Student: The target is an FkbM family methyltransferase from Alphaproteobacteria.

Target sequence: MPATTTPGVLAEFAHRGQTVRFFVSDIADVIQNQHINGYFYEPIELDIIAAHFPAGGVYLDIGANVGNHLVYMSKFCAPSAVIAVEPNPSALRLLHLNLLLNALPATVVAMGLSDAPGKAEARWPSHNLGGARMMAEDNGRIQMIPGDDLFADRKIDFMKIDVEAQELAVLRGLARTIAANRPTIFVEVDDVNREAMDAWIADNRYQVARKHRRYVDNENLLLLPL

Starting minibinder: MKFEELFEALDEKFDEIEEKVAEALEGAKKEDLFEVMSENQEEFAEAILEVFEEQGDDEENKEYGKQTKEYMKGMKEAYREFGR

A model of the two together, with the target as the first chain:
């Protein structure tokens, strides 16, 4: 039997003189709560990204969720292209609607990135759609793919990575893409992965230019290529 | 327009679209993945447009219908440029 669906509401607010629209299906959701109250989620992180994003660049949002960062970048940062990667059908529904509600064409990749092909399902805590984790599942409906199979021949200037403890697998699957493009990377790093991430940063000749900790168990790092 | 009613009306359409894309991705060659994504994104936009059109002729529904058509045009252009 299908679960009861909650009717949603349109959140409409002004930011820097432009109208921003988000559909909110769960007013208690961590991200969507900010939208219903007239704010972008993670404004400090958005400021860091915007300060390091080159105008005219290509923005790749890995773990785009409902499109909070994608909409912000599209409206205020003058990208030449935006690409969203989001595997979770529940987030993708909102992402598609939010892009449409803002008239913001983007490429949307309805797959998850990893270091190998596979199938998965999404699981997440109540009211935290952005906390979804991809769990390997032979009969799963989510297709997982190395990012190199999609992006190795493409120009990417900036990568935002927020994939709930899977960031190292994502980076391994992007090895050729990163080597060819040397993009600026903004990555949410789970504390349990921090030692391995520091090794990756050194091995791949990146430097940490900014840090920002919003939550107790992870930290955002802005990585510039050396 | 009643955005509460929009999401309820779209729920079954979204389920159908999601099942189709999962099947299409499983069978696709790597070289065709972006075309599969473009078709999937277009199906979402068409489903949304259909619901806007079913809700009648008021000015708000007409504006979102127009916006949806412009979005679909821009989306096809974005995939064309990215796929080069």
């Amino acid at each position: 039997m299908p679960a009861t669906t909650t009717p949603g509401v349109l959140a409409e607010f002004a930011h820097r003189g432009q109208t921003v629209r988000f559909f909110v299906s769960d007013i208690a959701d961590v991200i969507q709560n900010q939208h219903i109250n007239g704010y972008f989620y993670e404004p400090i992180e958005l400021d860091i990204i915007a300060a390091h994003f080159p105008a005219g660049g290509v923005y790749l949002d890995i773990g785009a969720n409902v499109g909070n960062h994608l909409v912000y970048m599209s409206k205020f940062c003058a990208p030449s292209a935006v690409i969203a990667v989001e595997p979770n059908p529940s987030a993708l529904r909102l992402l598609h609607l939010n892009l449409l509600l803002n008239a913001l064409p983007a490429t949307v990749v309805a797959m998850g990135l990893s270091d190998a092909p596979g199938k998965a399902e999404a699981r997440w805590p109540s009211h935290n759609l952005g906390g979804a984790r991809m769990m390997a599942e032979d009969n799963g409906r989510i297709q997982m793919i190395p990012g190199d199979d999609l992006f190795a021949d493409r120009k990417i200037d900036f990568m935002k990575i927020d994939v709930e403890a899977q960031e190292l697998a994502v980076l391994r699957g992007l090895a050729r893409t990163i080597a060819a493009n040397r993009p600026t990377i903004f990555v949410e790093v789970d504390d349990v992965n921090r030692e391995a991430m520091d090794a990756w940063i050194a091995d791949n000749r990146y430097q940490v230019a900014r840090k920002h900790r919003r939550y107790v168990d992870n930290e955002n790092l802005l990585l510039l290529p050396l | 327009m009643k955005f509460e009613e929009l999401f309820e009306a779209l729920d079954e359409k979204f389920d159908e679209i999601e099942e189709k894309v999962a099947e299409a991705l499983e069978g696709a060659k790597k070289e065709d993945l972006f075309e599969v994504m473009s078709e999937n994104q277009e199906e979402f936009a068409e489903a949304i447009l259909e619901v806007f059109e079913e809700q009648g002729d008021d000015e708000e529904n007409k504006e979102y219908g127009k916006q949806t058509k412009e979005y679909m045009k821009g989306m096809k252009e974005a995939y064309r440029e990215f796929g080069r």

All structures and outcomes here come from computational prediction rather than measurement, so real binding may differ.

The first trial is Phe7Trp, in the binder's first helix, where the phenylalanine rests against the target's Phe23. What happens?

Tutor: Predicted binding is improved. Trp7 keeps Phe23 and also reaches the target's Ser25, Leu94 and Leu97, so the larger ring probably fills a mostly hydrophobic patch more completely. This becomes the best design so far.

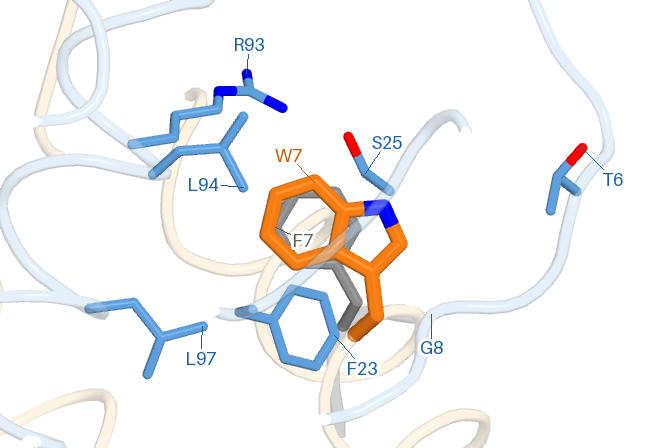
Phe7Trp near the target's Phe23, Ser25, Leu94 and Leu97, with the old side chain gray, the new one orange and target residues blue. Dashes in these pictures mark polar contacts in a single prediction; the description keeps to bonds found in a majority of the models.

Student: Arg84, at the binder's tail, only grazes the target's Arg154. What does Arg84Gln do?

Tutor: Predicted binding is unchanged. Gln84 makes no lasting contact, which suggests the tail contributes little. Arg84 stays.

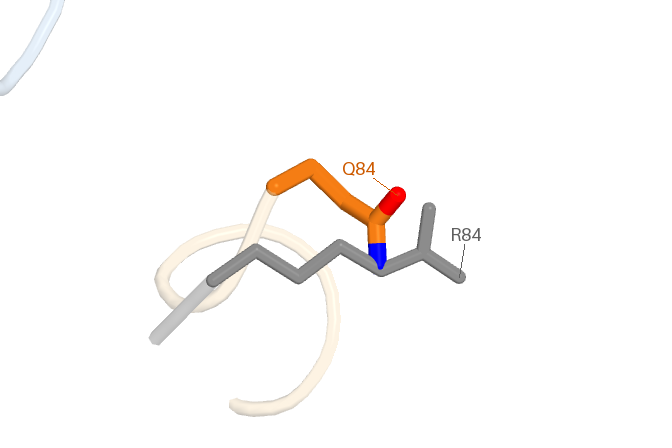
Arg84Gln, with no target residue close enough to be drawn.

Student: Glu18, in the first helix, lies against the target's Pro89 and forms a salt bridge with its Arg93. How does Glu18Tyr fare?

Tutor: The predicted effect is negative. Tyr18 touches the target's Pro89 and Leu92 and hydrogen bonds to the backbone of Arg141. These contacts apparently do not repay the lost charge pairing with Arg93, so Glu18 stays.

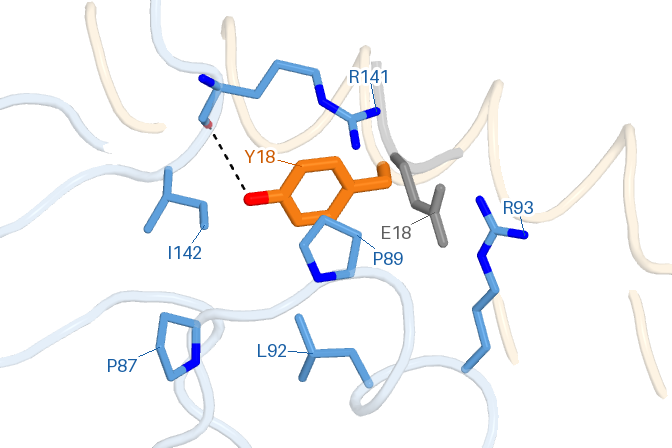
Glu18Tyr among the target's Pro89, Leu92, Arg93 and Arg141.

Student: Next come Phe3Trp, Glu4Lys, Asp11Leu and Gly83Phe together. On the target, Phe3 touches Leu10 and Phe23, Glu4 touches Pro7, Asp11 pairs with Arg93, and Gly83 hardly reaches Arg154.

Tutor: Together they improve predicted binding, and all four enter the best design so far. Trp3 adds the target's Leu101, while Lys4 keeps Pro7 and makes a backbone hydrogen bond with Gly8. Leu11 trades the salt bridge for packing against Arg93. Phe83 lies against Thr107 and Arg154, hydrogen bonding to the latter through its own backbone. More buried nonpolar surface is a plausible reason, but no single mutation can take the credit.

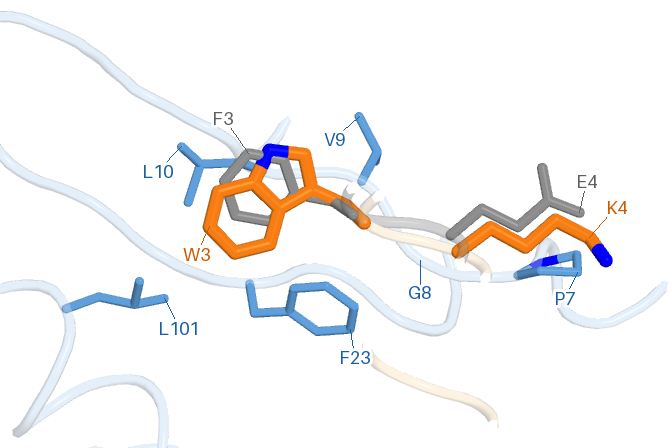
Phe3Trp and Glu4Lys beside the target's Pro7, Gly8, Leu10, Phe23 and Leu101.

Student: In the second helix, Phe44 sits against the target's His96. What about Phe44Tyr?

Tutor: It makes no difference to predicted binding. Tyr44 meets the same histidine, and its hydroxyl finds no hydrogen bond partner on the target. Phe44 stays.

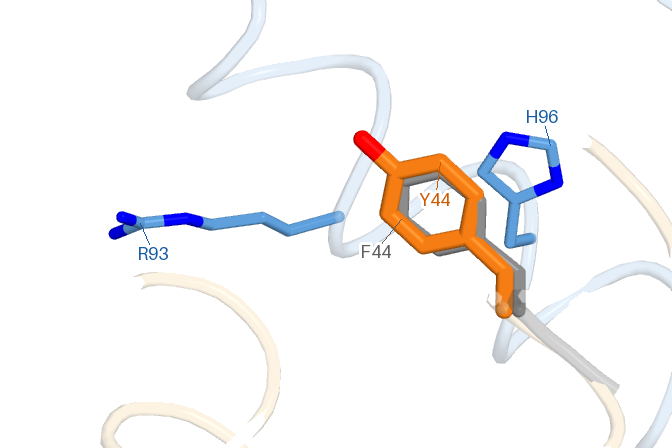
Phe44Tyr beside the target's His96 and Arg93.

Student: The binder's Val21 has no steady contact with the target. What follows from Val21His?

Tutor: Predicted binding stays about the same. His21 hydrogen bonds to the backbone of the target's Ala110, but the binder's Leu25, Glu26 and Met37 each give up a contact, perhaps cancelling the gain. Val21 is kept.

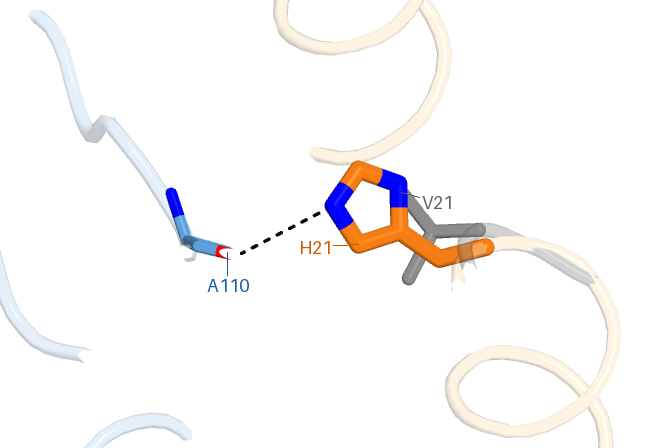
Val21His next to the target's Ala110.

Student: This trial combines Leu11Ile, Asp15Gln, Lys30Glu and Ala78Gly. Leu11 leans on the target's Arg93, Asp15 forms a salt bridge with that arginine, and Lys30 forms one with Asp149. Ala78 brushes the target's Pro105 and Thr107.

Tutor: Predicted binding is reduced, and the set is dropped. Ile11 still packs against Arg93, but Gln15 scarcely meets it, and Glu30 puts a negative charge beside Asp149. Gly78 only skims Thr107, and glycine tends to destabilize helices. Lost salt bridges and charge repulsion are likely causes, though their shares cannot be separated.

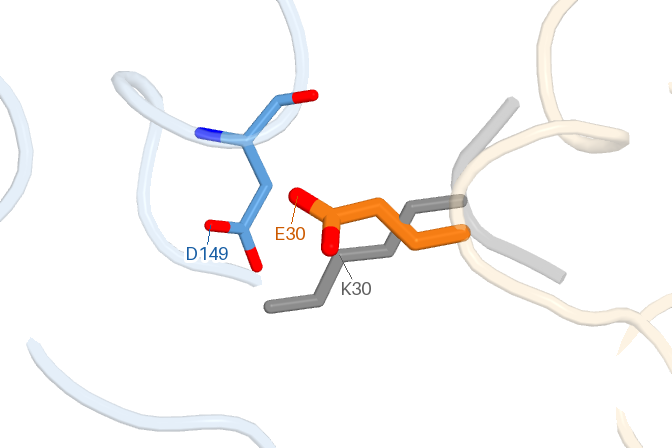
Lys30Glu beside the target's Asp149.

Student: Now take Trp3His, Glu26Tyr, Lys30Phe and Tyr64Phe. Trp3 contacts the target's Leu10, Phe23 and Leu101, while Glu26 and Lys30 pair with its Lys119 and Asp149. Tyr64, in the third helix, hydrogen bonds to the target's Arg21 and touches Leu101.

Tutor: The predicted effect is strongly negative, so none is kept. His3 contacts the target's Val9 and Leu10 but loses Phe23 and Leu101. Tyr26 hardly meets Lys119, and Phe30 rests on Asp149 and Leu150 without a charge to offer. Phe64 lacks the hydroxyl that bonded to Arg21. The damage may be spread across these sites.

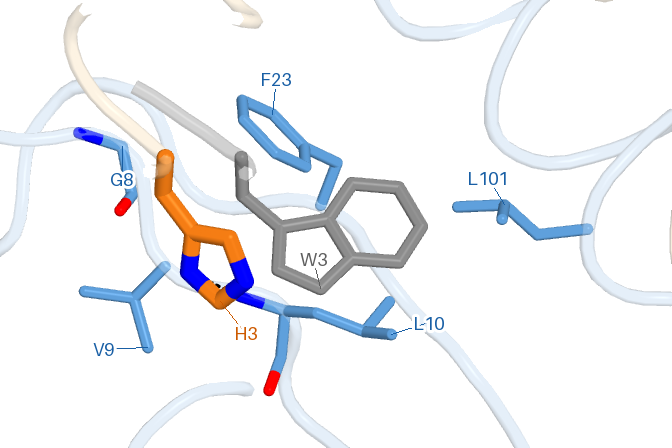
Trp3His near the target's Val9, Leu10, Phe23 and Leu101.

Student: What about Glu19Lys, Phe44Tyr, Tyr71Trp and Phe83Met? On the target, Glu19 pairs with Arg141, Phe44 touches His96, Tyr71 covers Leu99, Leu100, Leu104 and Pro105, and Phe83 meets Thr107 and Arg154.

Tutor: This combination reduces predicted binding and is set aside. Lys19 loses the salt bridge, Trp71 gains Ala103 but leaves Leu99 and Pro105, and Met83 only grazes Arg154. Tyr44 keeps His96 and was neutral alone, so suspicion falls on the other three.

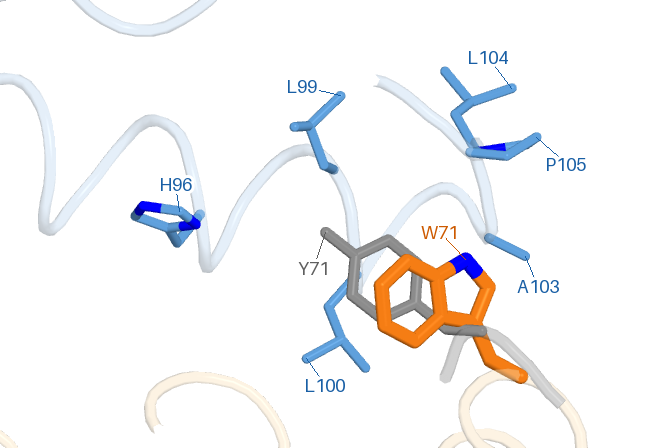
Tyr71Trp near the target's Leu99, Leu100, Ala103, Leu104 and Pro105.

Student: Ile48, in the second helix, nestles against the target's Leu97 and Leu100. Does Ile48Met matter?

Tutor: The predicted effect is neutral. Met48 keeps both leucines and adds the target's His96, so either hydrophobic side chain seems to serve. Ile48 remains.

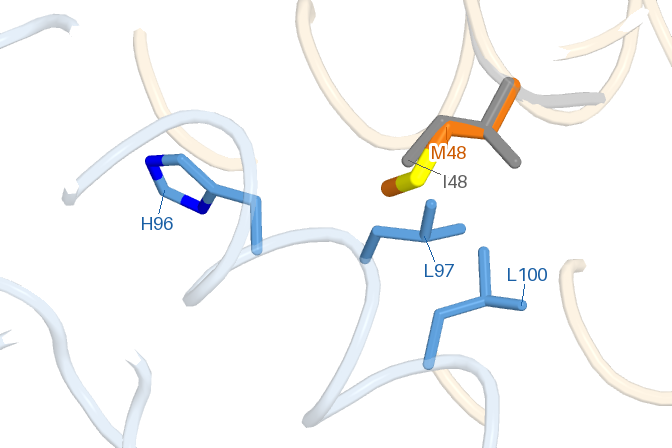
Ile48Met against the target's His96, Leu97 and Leu100.

Student: Tyr79, in the third helix, lies on the target's Thr107 and hydrogen bonds to the backbone of Val108. What does Tyr79Met do?

Tutor: Predicted binding is reduced. Met79 makes only glancing contact with Thr107 and has no hydroxyl for the strand's backbone. Tyrosine probably suits this spot by providing packing and a hydrogen bond at once, and it stays.

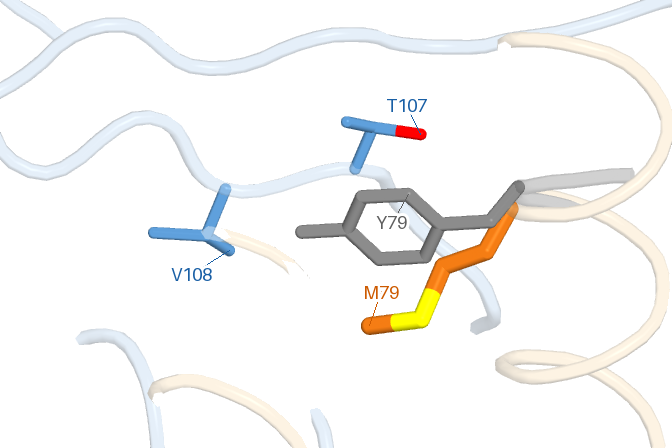
Tyr79Met beside the target's Thr107 and Val108.

Student: The next set is Phe34Tyr, Met37Phe, Met75His and Ala78Lys. Phe34 touches the target's Leu150, and Met37 its Val109 and Ala110. Met75 and Ala78 brush the target's Pro105, with Ala78 also skimming Thr107.

Tutor: Predicted binding is greatly reduced, and the set is discarded. Tyr34 hydrogen bonds to Thr107 and reaches the target's Ile83, Phe151 and Arg154. Phe37 spreads from Val108 to Met111, His75 meets Ala103, and Lys78 meets Pro105. But the binder shifts on the target, and its Trp3, Lys4 and Glu18 lose contacts. The added bulk may gain local packing at the expense of the overall fit.

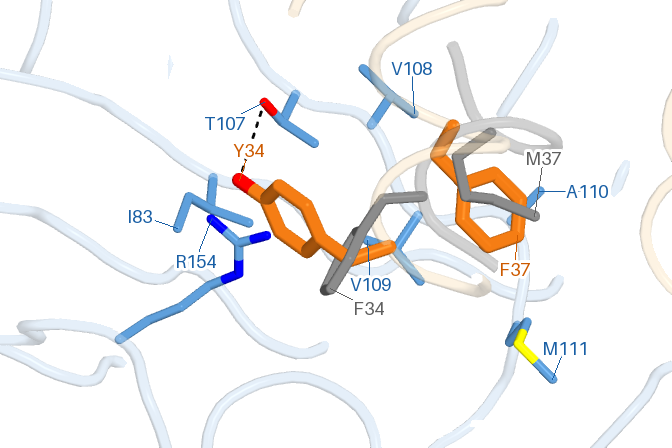
Phe34Tyr and Met37Phe near the target's Ile83, Thr107 to Met111, and Arg154.

Student: How does Tyr71Leu turn out, given that the tyrosine covers the target's Leu99, Leu100, Leu104 and Pro105?

Tutor: Predicted binding is essentially unchanged. Leu71 contacts the target's Arg21 and Leu101 instead, while the binder's Tyr64 loses its bond to Arg21. The contacts do not explain why such a rearrangement comes out even. Tyr71 is retained.

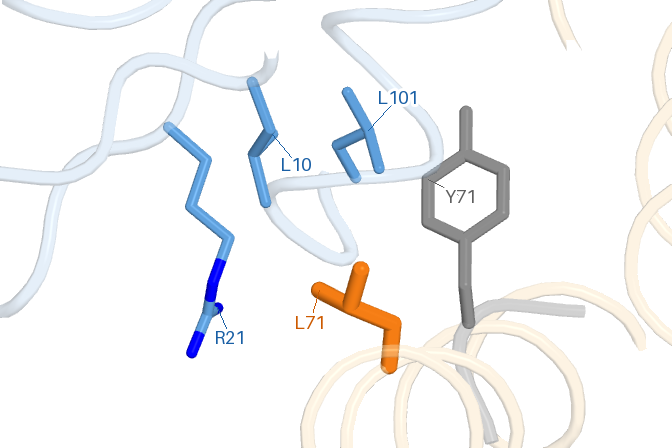
Tyr71Leu near the target's Leu10, Arg21 and Leu101, with the old binder laid onto the new pose.

Student: The binder's Lys4 touches the target's Pro7 and shares a backbone hydrogen bond with Gly8. What about Lys4Gln?

Tutor: There is no real change in predicted binding. Gln4 keeps Pro7 and bonds to the backbone of the target's Thr4 instead of Gly8. A positive charge seems unnecessary here, though Lys4 stays.

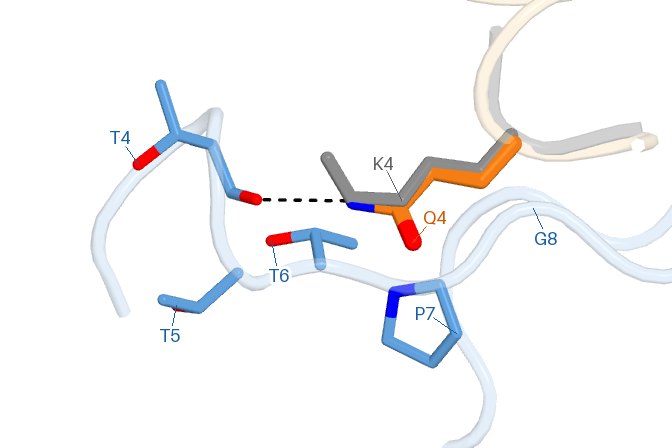
Lys4Gln along the target's Thr4 to Gly8.

Student: Consider Trp7Ser, Glu18Ala, Tyr79Met and Phe82Tyr. On the target, Trp7 spans Phe23, Ser25, Arg93, Leu94 and Leu97, Glu18 meets Pro89 and Arg93, and Tyr79 holds Thr107 and Val108. Phe82 sits among the target's Ile83, Phe151, Arg154 and Ile156.

Tutor: The predicted effect is severely negative, and none is adopted. The binder's placement is too uncertain to describe new contacts. Tyr79Met was already unfavorable alone, and removing the Trp7 ring and the Glu18 charge plausibly adds to the loss. The part played by Phe82Tyr is unknown.

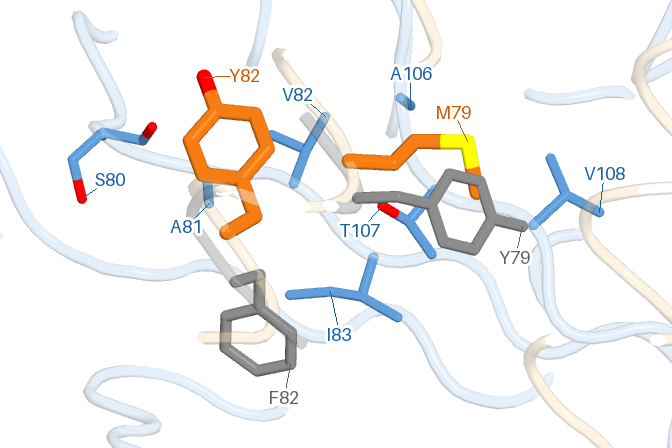
Phe82Tyr and Tyr79Met near the target's Ile83, Thr107 and Val108, with the variant laid onto the earlier design's pose.

Student: Another trial joins Leu25Met, Glu26Asp, Leu33Tyr and Phe83Met. Leu25 touches the target's Met111 and Gln143, Glu26 pairs with Lys119, Leu33 meets Leu150, and Phe83 lies on Thr107 and Arg154.

Tutor: They leave predicted binding where it was, and are not carried forward. Met25 and Asp26 preserve the old contacts, including the salt bridge. Tyr33 adds the target's Met111 and Ile145, while Met83 loses Thr107 and nearly leaves Arg154. Gains and losses may balance, or these positions may simply be tolerant.

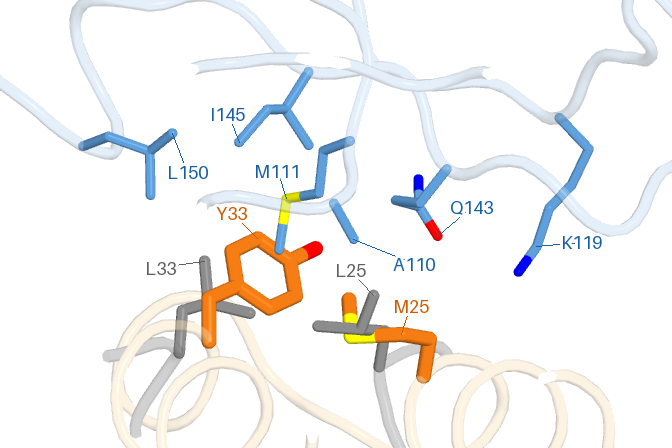
Leu33Tyr and Leu25Met near the target's Met111, Gln143, Ile145 and Leu150.

Student: What happens with Trp3Ile alone? The tryptophan rests on the target's Leu10, Phe23 and Leu101.

Tutor: Predicted binding is sharply reduced. Ile3 touches the target's Gly8, Val9 and Phe23 but misses Leu10 and Leu101. The binder's Lys4 and Tyr64 also lose their hydrogen bonds to the target. Hydrophobicity alone seems insufficient, and a broad ring probably fits this patch better. Trp3 stays.

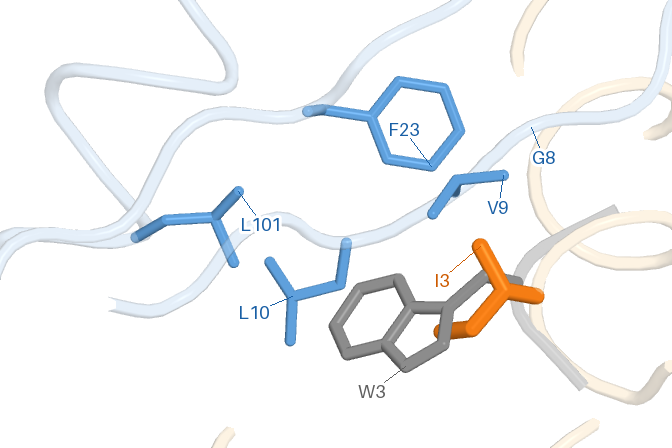
Trp3Ile near the target's Gly8, Val9, Leu10, Phe23 and Leu101.

Student: The binder's Glu19 forms a salt bridge with the target's Arg141. What does Glu19Asp do?

Tutor: Predicted binding holds steady. Asp19 makes the same bridge, so the shorter acid appears to reach well enough. Glu19 is kept.

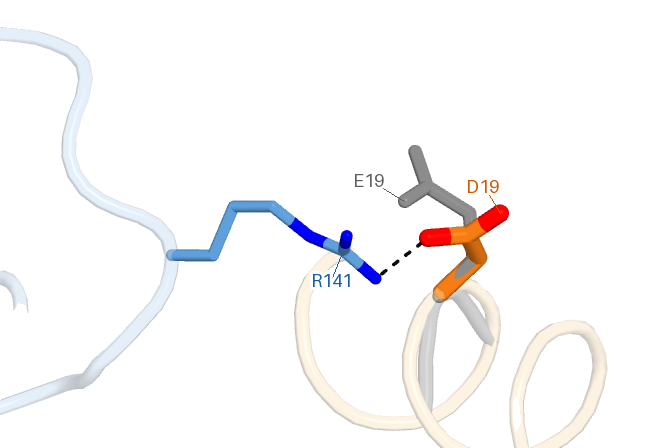
Glu19Asp beside the target's Arg141.

Student: Which design is best overall?

Tutor: The one carrying Phe3Trp, Glu4Lys, Phe7Trp, Asp11Leu and Gly83Phe. Its predicted binding is improved over the start, and its interface is modelled with confidence.

Final sequence: MKWKELWEALLEKFDEIEEKVAEALEGAKKEDLFEVMSENQEEFAEAILEVFEEQGDDEENKEYGKQTKEYMKGMKEAYREFFR

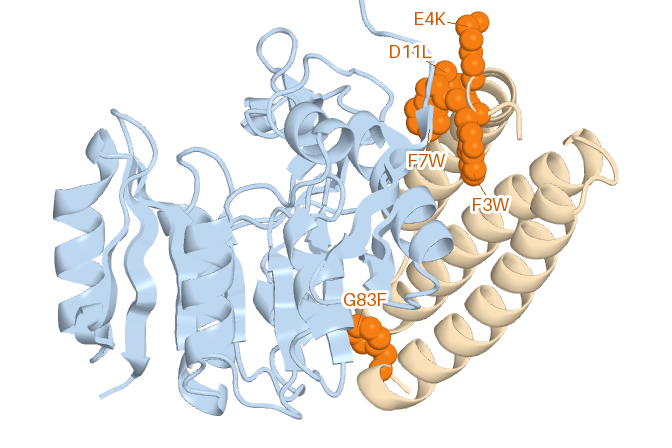
The whole final complex, with the target pale blue, the binder pale orange and side chains that differ from the start as orange spheres.

Student: So what does this target want from a binder?

Tutor: The predictions favor large aromatics at binder positions 3 and 7, covering the target's Leu10, Phe23, Leu94, Leu97 and Leu101. They also favor tyrosine at 79, to bond with the backbone of the target's Val108, and glutamate at 18, facing its Arg93.

With evidence only from combined mutations, they favor acids at binder positions 15, 19 and 26, opposite the target's Arg93, Arg141 and Lys119, and lysine at 30, opposite Asp149. The binder's Gln41 and Gln67 hydrogen bond to the target's backbone, and Phe82 occupies a largely hydrophobic patch, but none was tested alone. Binder positions 4, 21, 44, 48, 71 and 84 tolerate the single substitutions tried.

The predictions argue against small side chains in place of the key rings and against breaking complementary charge pairs. More tentatively, they disfavor adding bulk at positions 34, 37, 75 and 78 together. An extra contact is not enough in itself, especially when others are lost to make it.